# Tuning a minibinder against the strands of Cse3

An arginine near the C-terminus of the target offers a binder two kinds of chemistry: a charged tip for a carboxylate and a long stem for a ring to lean on. The target is the CRISPR-associated protein Cse3 from Gammaproteobacteria, and the binder has 83 residues. Every structure and binding verdict here is computed rather than measured.

Target sequence: MYLSRVRFLPTSSARAALLKIQQQGSYASHQLLWRLFTDQSERNFLFREEQSKGFNGPKGLPEFLVLSEIEPICQEQLFQIESKLFKPQLSSGDRLGFRLRANPTIALKSKVPDQKRGGRHDVLMHAKTQAKLDGEKNPAAIQQRMERAAIDWLTAPARLERLGIDFDIEPNFCGYSQQRTYKKTERQPISYSSVDYEGILTIRDPEIFLSQLTAGIGRAKSFGCGLMLIRRV

Starting binder: QLEAFFDFLDRLEREEFFQNSNPIPDDLPLNGKTAQEQVDEFARENGIDLAELLRRHGAPARDSADSRFFLSRIRDRYRRARR

Computed backbone of the complex, before any changes:
């Protein structure tokens, strides 16, 4: 596995690519990052868009972190690329700092009698809808219910077991964004939600955890979700 | 002064998640210093009392990992309040 940092060069090709990302969203970023790999099978990677500043700072140029099985190919007209081998040696009980951008979804039973499955629903939008159905009208209280639902999604006991981790300290909810992106095969824009988490995790099962890191956590991987960043504490 | 410190933390953390992503053994000190050494040095040079900052926001300073996590929460509260 390779972890790569991908930055735009000051070229006309890079400026054109940046404009496309601004107009079309995260799926355009995914297609652009395909250029890092020559084989169609090598285009199975995770990525995360980073900004130069926080929420209220000037919008900086995007940079990407990319997790891939194959080392990215140099793209001298578009990107400056820094790659390192990603081979963490993990043990049970290790504490790691983490960041995750995820698309939290739940499966709900269909309310239609003859429909066998209900579908996948955005956890935060489901919580918002339930709060309104319960008669809550205070926007701050609705927001708190949405944030609680997002944290509960990540910290659910079944998910922790599937990930091979524990939390000694509850993760931080860093933000929620409703995203739009454009895919040429779709006539309408694709809407999805992203939640940014951060905190400290403890490894329960290092083999399970490493497998889940490389597979990606949750949905919307083609839109820049599911890459969990880890660091030594 | 706090905004400059939080901008520094953002840059440091972004670098940590790239450089120190192999927690053992392949990760190296950033520029020959640990992340905690850089945090302490920046705070000292800019007159920021980290222990007091953590204490004012109800965060115990148990170890460096907990301190960094609580500093991230304080940063988020500070930036939300200035919107």
């Amino acid at each position: 596995m390779y972890l790569s940092r991908v930055r735009f060069l000051p070229t006309s090709s890079a400026r054109a690519a940046l404009l496309k990302i601004q107009q079309q969203g995260s799926y355009a970023s995914h297609q652009l990052l395909w250029r890092l790999f020559t084989d169609q099978s090598e285009r199975n990677f995770l990525f995360r868009e980073e900004q130069s500043k926080g929420f209220n700072g000037p919008k900086g140029l995007p940079e990407f972190l990319v997790l891939s099985e194959i080392e990215p190919i140099c793209q001298e007209q578009l990107f400056q690329i820094e790659s390192k081998l990603f081979k963490p040696q993990l043990s049970s009980g290790d504490r790691l700092g983490f960041r995750l951008r995820a698309n939290p979804t739940i499966a709900l039973k269909s309310k239609v009698p003859d429909q066998k499955r209900g579908g996948r629903h955005d956890v935060l939008m489901h919580a918002k809808t339930q709060a309104k159905l319960d008669g809550e009208k205070n926007p701050a209280a609705i927001q708190q219910r949405m944030e609680r639902a997002a944290i509960d999604w990540l910290t659910a006991p079944a998910r922790l077991e599937r990930l091979g981790i524990d939390f000694d300290i509850e993760p931080n909810f860093c933000g929620y964004s409703q995203q739009r992106t454009y895919k040429k095969t779709e006539r309408q824009p694709i809407s999805y939600s992203s939640v940014d988490y951060e905190g400290i995790l403890t490894i329960r099962d290092p083999e399970i955890f490493l497998s889940q890191l490389t597979a990606g956590i949750g949905r919307a991987k083609s839109f820049g979700c599911g890459l969990m960043l880890i660091r030594r504490v | 002064q706090l905004e400059a410190f939080f901008d520094f933390l953002d840059r440091l953390e972004r670098e940590e998640f790239f450089q120190n992503s192999n927690p053992i053994p392949d990760d190296l000190p950033l520029n020959g210093k640990t992340a905690q050494e850089q945090v302490d040095e920046f705070a000292r040079e800019n007159g920021i009392d980290l222990a007091e900052l953590l204490r004012r926001h109800g965060a115990p300073a148990r170890d460096s990992a907990d301190s960094r996590f609580f500093l991230s929460r304080i940063r988020d509260r500070y930036r939300r309040a200035r919107r």

That arginine is target R231, which meets E16 and F17 of binder helix 1. The following loop and helix 4 supply the other starting contacts. Each step mutates the parent sequence, meaning the best binder so far, and is judged against it.

## Helix 4 and the loop beside the target's C-terminus

Step 1, A65R in helix 4, leaves predicted affinity about level. Alanine rests against target V233, whereas arginine only grazes target I200 and V233, which offer its charge no side-chain partner. A65 stays.

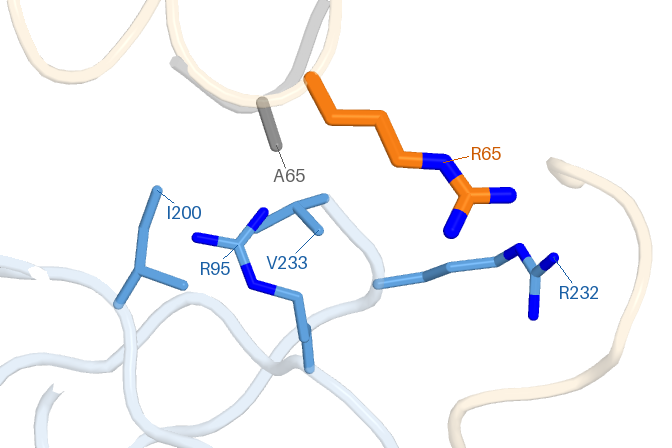
A65R is shown with the old side chain gray, the new one orange, and target residues including I200 and V233 blue. In every panel, a dashed line is a polar contact in that particular model; the discussion ignores those that don't recur across predictions.

Step 2, P23A in the loop, raises predicted affinity sharply. Proline lies against target L96 and R232. Alanine instead makes a backbone hydrogen bond to R232, and binder N22 gains one to the backbone of target Q89. A small residue with a free backbone NH probably lets the loop settle better. P23A enters the parent sequence.

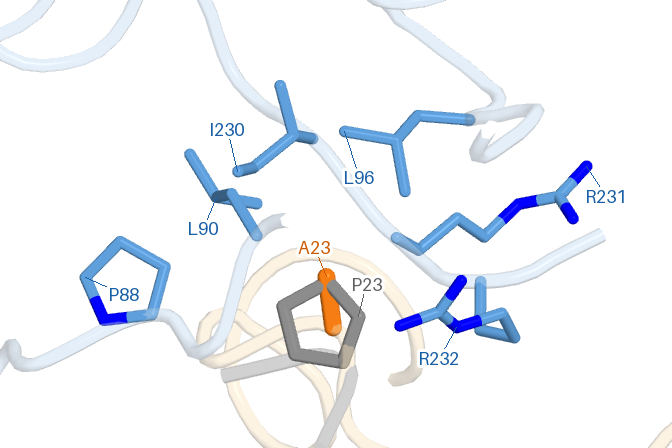
P23A is shown beside target L96 and R232.

Step 3 combines R14L and N20D in helix 1 with N22W in the loop, and the design is far less likely to bind, by the model. L14 loses the salt bridge to target E50, while D20 remains marginal. W22 trades hydrogen bonds to the backbone of target L85, K87 and Q89 for packing around target P88 and L96, apparently a poor exchange. None is kept.

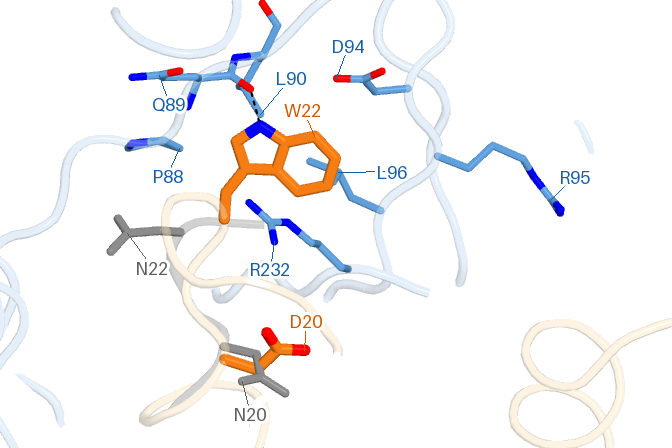
N22W and N20D appear with target P88, L90, L96 and R232.

## Helix 1 across the strands

With F17L, A23P and helix 4's F69V in step 4, predicted affinity falls. Leucine cannot match the ring's reach to target G97 and F98, proline removes A23's hydrogen bond, and valine loses target I169. Undoing step 2 likely contributes, and the parent sequence stands.

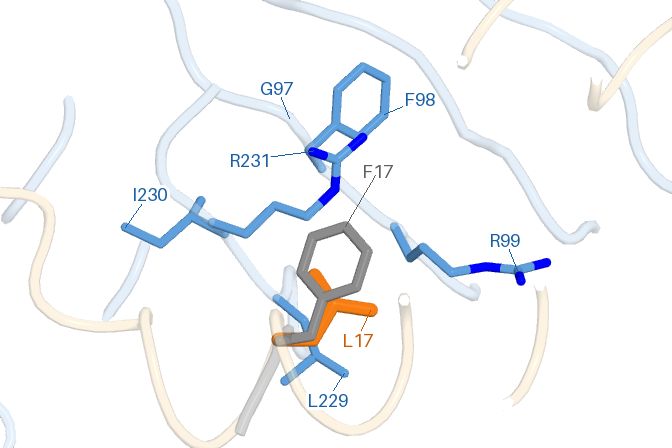
F17L is shown among target G97, F98, R99 and L229.

Step 5 tries R14Q alone, and predicted affinity hardly moves. Glutamine gives up the salt bridge to target E50, keeps the hydrogen bond to target Q51's backbone and adds one to that of target K53. These changes seem to cancel, so the parent sequence is unchanged.

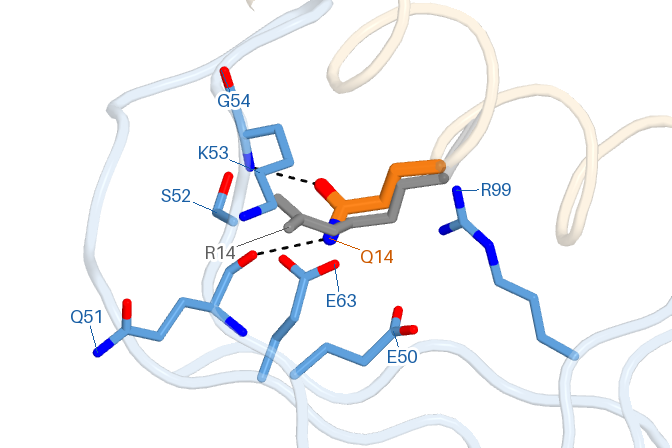
R14Q is shown beside target E50, Q51, S52 and K53.

Step 6 joins R14Q and F18W with S72G and R73Q in helix 4, making the design more likely to bind, by the model. Q14 behaves as before. W18 covers the same patch as phenylalanine (target L3, S4, R5, L65, E82 and K84), perhaps more fully. Binder positions 72 and 73 only skim the target before and after. No mutation can take sole credit, and all are carried forward.

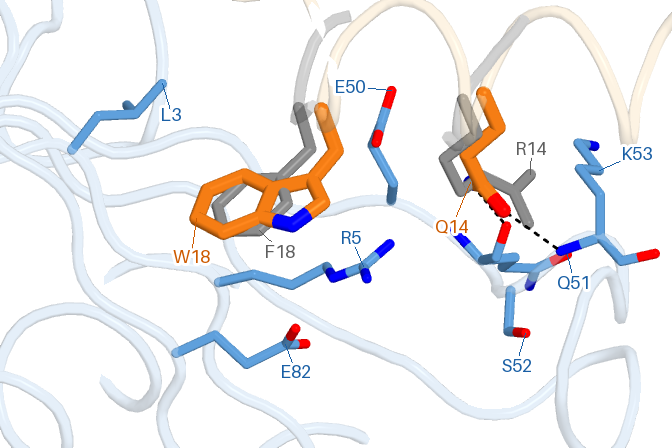
F18W and R14Q appear with target L3, R5, Q51 and K53.

## The polar rim of helix 1 and the loop

Step 7 brings E15W, N20S, N22R and A23P, and predicted affinity drops. W15 forfeits the salt bridge to target R5. R22 abandons the backbone of target L85 and K87 and puts positive charge near target K84. S20 picks up a hydrogen bond to target R232, but P23 loses one. The set is discarded.

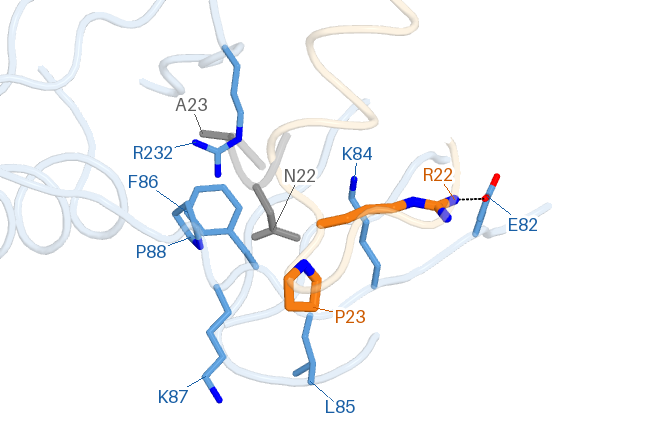
N22R and A23P are shown near target K84, L85 and K87.

After D10H, Q14K, Q73S and R75H in step 8, the model finds binding far less likely. H10 shifts from target K53 to F55. K14 pairs with target E63 but releases target S52 and K53. In helix 4, S73 stays peripheral and H75 loses the salt bridge to target E198. The new ion pair may not cover these losses, and nothing is retained.

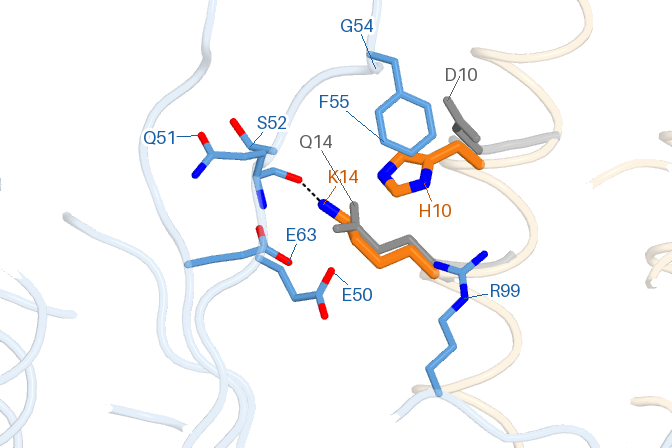
Q14K and D10H appear with target Q51, F55 and E63.

Step 9, with E13R, Q14H and R75M, sends predicted affinity steeply down. E13 pairs with target R99, whereas R13 pairs with target E198 and faces R99's like charge. H14 swaps backbone partners for target E50 and E63, and M75 has no lasting contact. Disturbed charge pairing is a plausible cause, and the parent sequence holds.

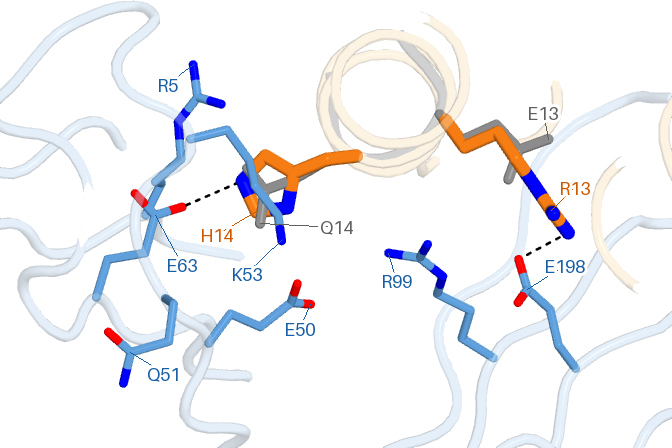
Q14H and E13R are shown with target E50, E63, R99 and E198.

Step 10 makes L12Y, E15D, A23K and D66T, and predicted affinity falls a long way. Y12 loses a faint touch on target F55. D15 still pairs with target R5 but leaves F55, and T66 in helix 4 exchanges a salt bridge to target R95 for contact with target I169. K23 gains a salt bridge to target D94 but loses the backbone bond to target R232, which may matter more. All are dropped.

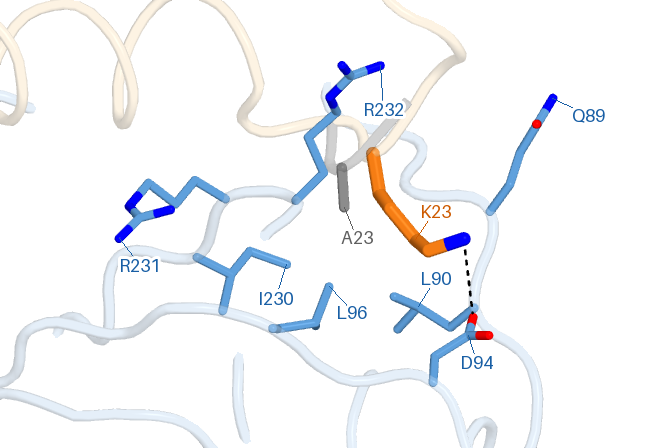
A23K is shown beside target D94, L96 and R232.

Q14S, F17N, W18F and A23L in step 11 leave the design less likely to bind, by the model. Serine loses glutamine's hydrogen bonds, and N17 keeps only target L229 from the ring's broad footprint. F18 retains tryptophan's partners, while L23 keeps its backbone bond and adds packing. Binder positions 14 and 17 therefore look the likelier causes. The parent sequence remains.

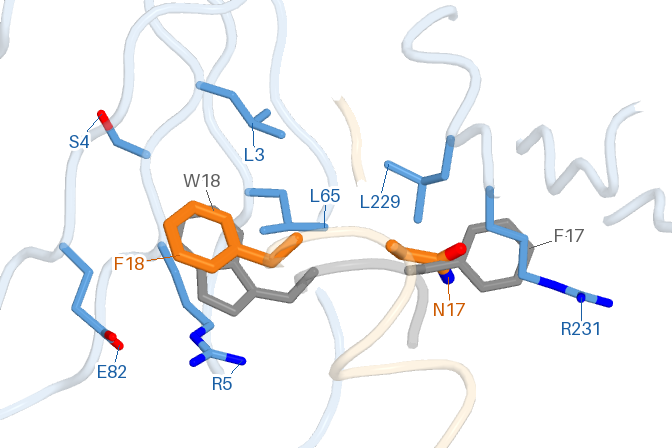
W18F and F17N appear with target L3, R5, L65 and L229.

In step 12, R11V, S21P and G72E lower predicted affinity. V11 no longer reaches target G54, and P21 touches target L3 and K84 without serine's hydrogen bond to K84. E72 pairs with target R231 but sits near the acidic target E198, possibly offsetting that gain. None carries over.

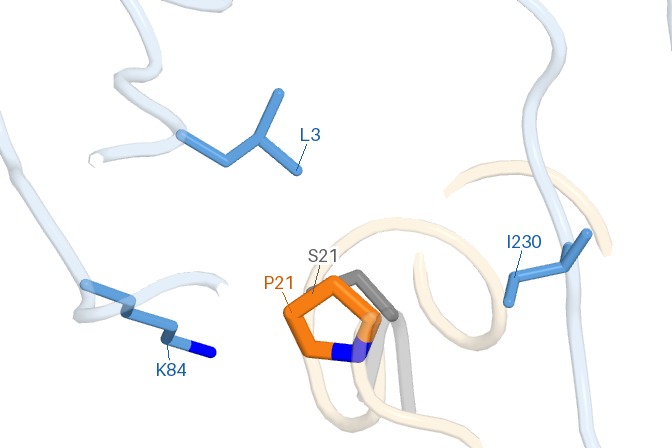
S21P is shown with target L3, K84 and I230.

Step 13 introduces R11S, E15W, Q19W and N22W, and binding becomes less likely in the model. S11 loses target G54, and W15 loses the pairing with target R5. W19 and W22 both lean on target K84 instead of hydrogen bonding to that stretch. Bulk seems a poor substitute for polar groups here, and the set is rejected.

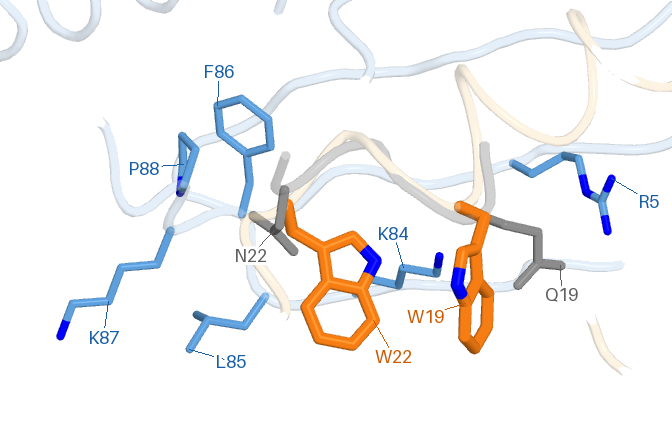
N22W and Q19W appear beside target K84, L85 and K87.

Step 14 tests R11M, N22K, A23M and D63P, giving a large fall in predicted affinity. M11 loses target G54, and K22 lets go of the backbone of target L85 and K87. P63, in the loop before helix 4, removes a salt bridge to target R95. M23 keeps its hydrogen bond and adds packing on target L90 and L96, apparently too little compensation. Nothing is kept.

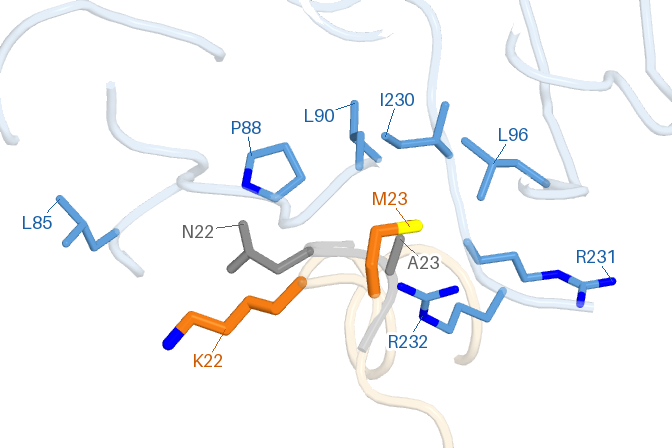
A23M and N22K are shown with target L85, L90, L96 and R232.

## Helix 1 between target F55 and F98

With L12V, F17Y and D66E in step 15, predicted affinity rises. Tyrosine preserves the ring's packing and adds a hydrogen bond to the backbone of target F98. V12, like leucine, just brushes target F55. E66 leaves target R95 for I169, and binder F69 gains target P171. The tyrosine hydroxyl is an appealing explanation, though it is not tested alone. All join the parent sequence.

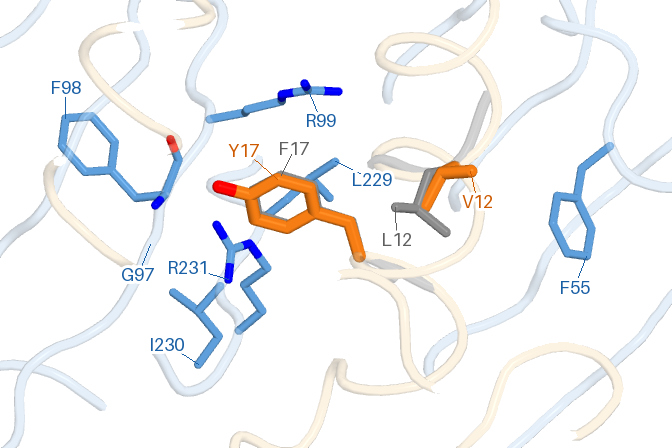
F17Y and L12V appear with target F55, F98 and R231.

Step 16 applies R11E, E13D and Q14S, and the design is less likely to bind, by the model. E11 leaves target K53 and G54 and hydrogen bonds to target N56, while D13 keeps the salt bridge to target R99. S14 bonds to target E50 and R99 but misses the backbone of target Q51 and K53, which may loosen the hold on that region. The parent sequence stays.

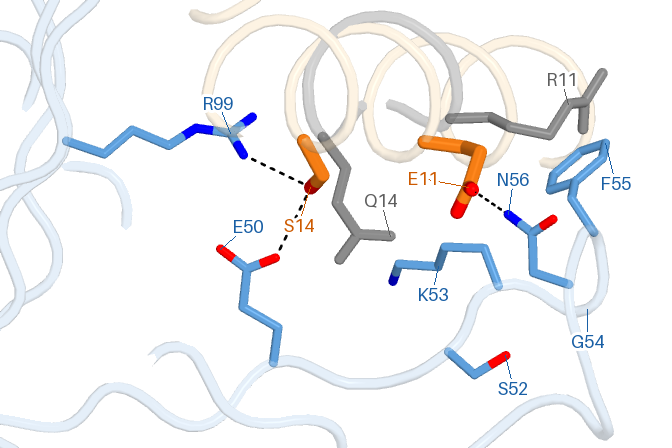
Q14S and R11E are shown with target E50, K53, N56 and R99.

## The whole interface

The best design comes from step 15 and carries L12V, R14Q, F17Y, F18W, P23A, D66E, S72G and R73Q. Its predicted affinity is far above the starting binder's, and its interface is modelled with confidence.

Final binder: QLEAFFDFLDRVEQEEYWQNSNAIPDDLPLNGKTAQEQVDEFARENGIDLAELLRRHGAPARDSAESRFFLGQIRDRYRRARR

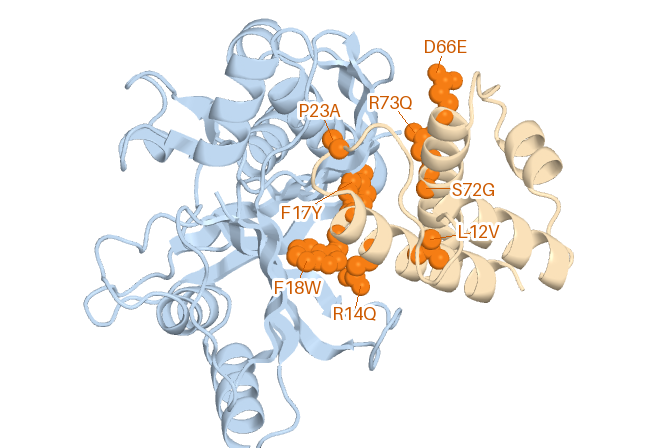
The final complex shows the target in pale blue and the binder in pale orange, with side chains changed from the start as orange spheres.

The predictions favor neighboring aromatics on binder helix 1: tyrosine at 17, against target F98 and R231, and tryptophan at 18, over target L3 and R5. Binder F69 adds hydrophobic contact from helix 4. In the loop they favor alanine over proline at 23, the only gain isolated to one mutation, with S21 and N22 supplying hydrogen bonds.

Around this core, the favored binder pairs E13, E15, E16, D63 and R75 with target R99, R5, R231, R95 and E198, respectively. Its R11 lies along the target loop at K53, and glutamine or arginine serves about equally at binder position 14.

The predictions disfavor shrinking binder residue 17, putting proline at 21, replacing N22 with bulky or basic side chains, and removing the charge pairs at 13, 15, 63 or 75. Those warnings come from combined mutations, so each one is an inference.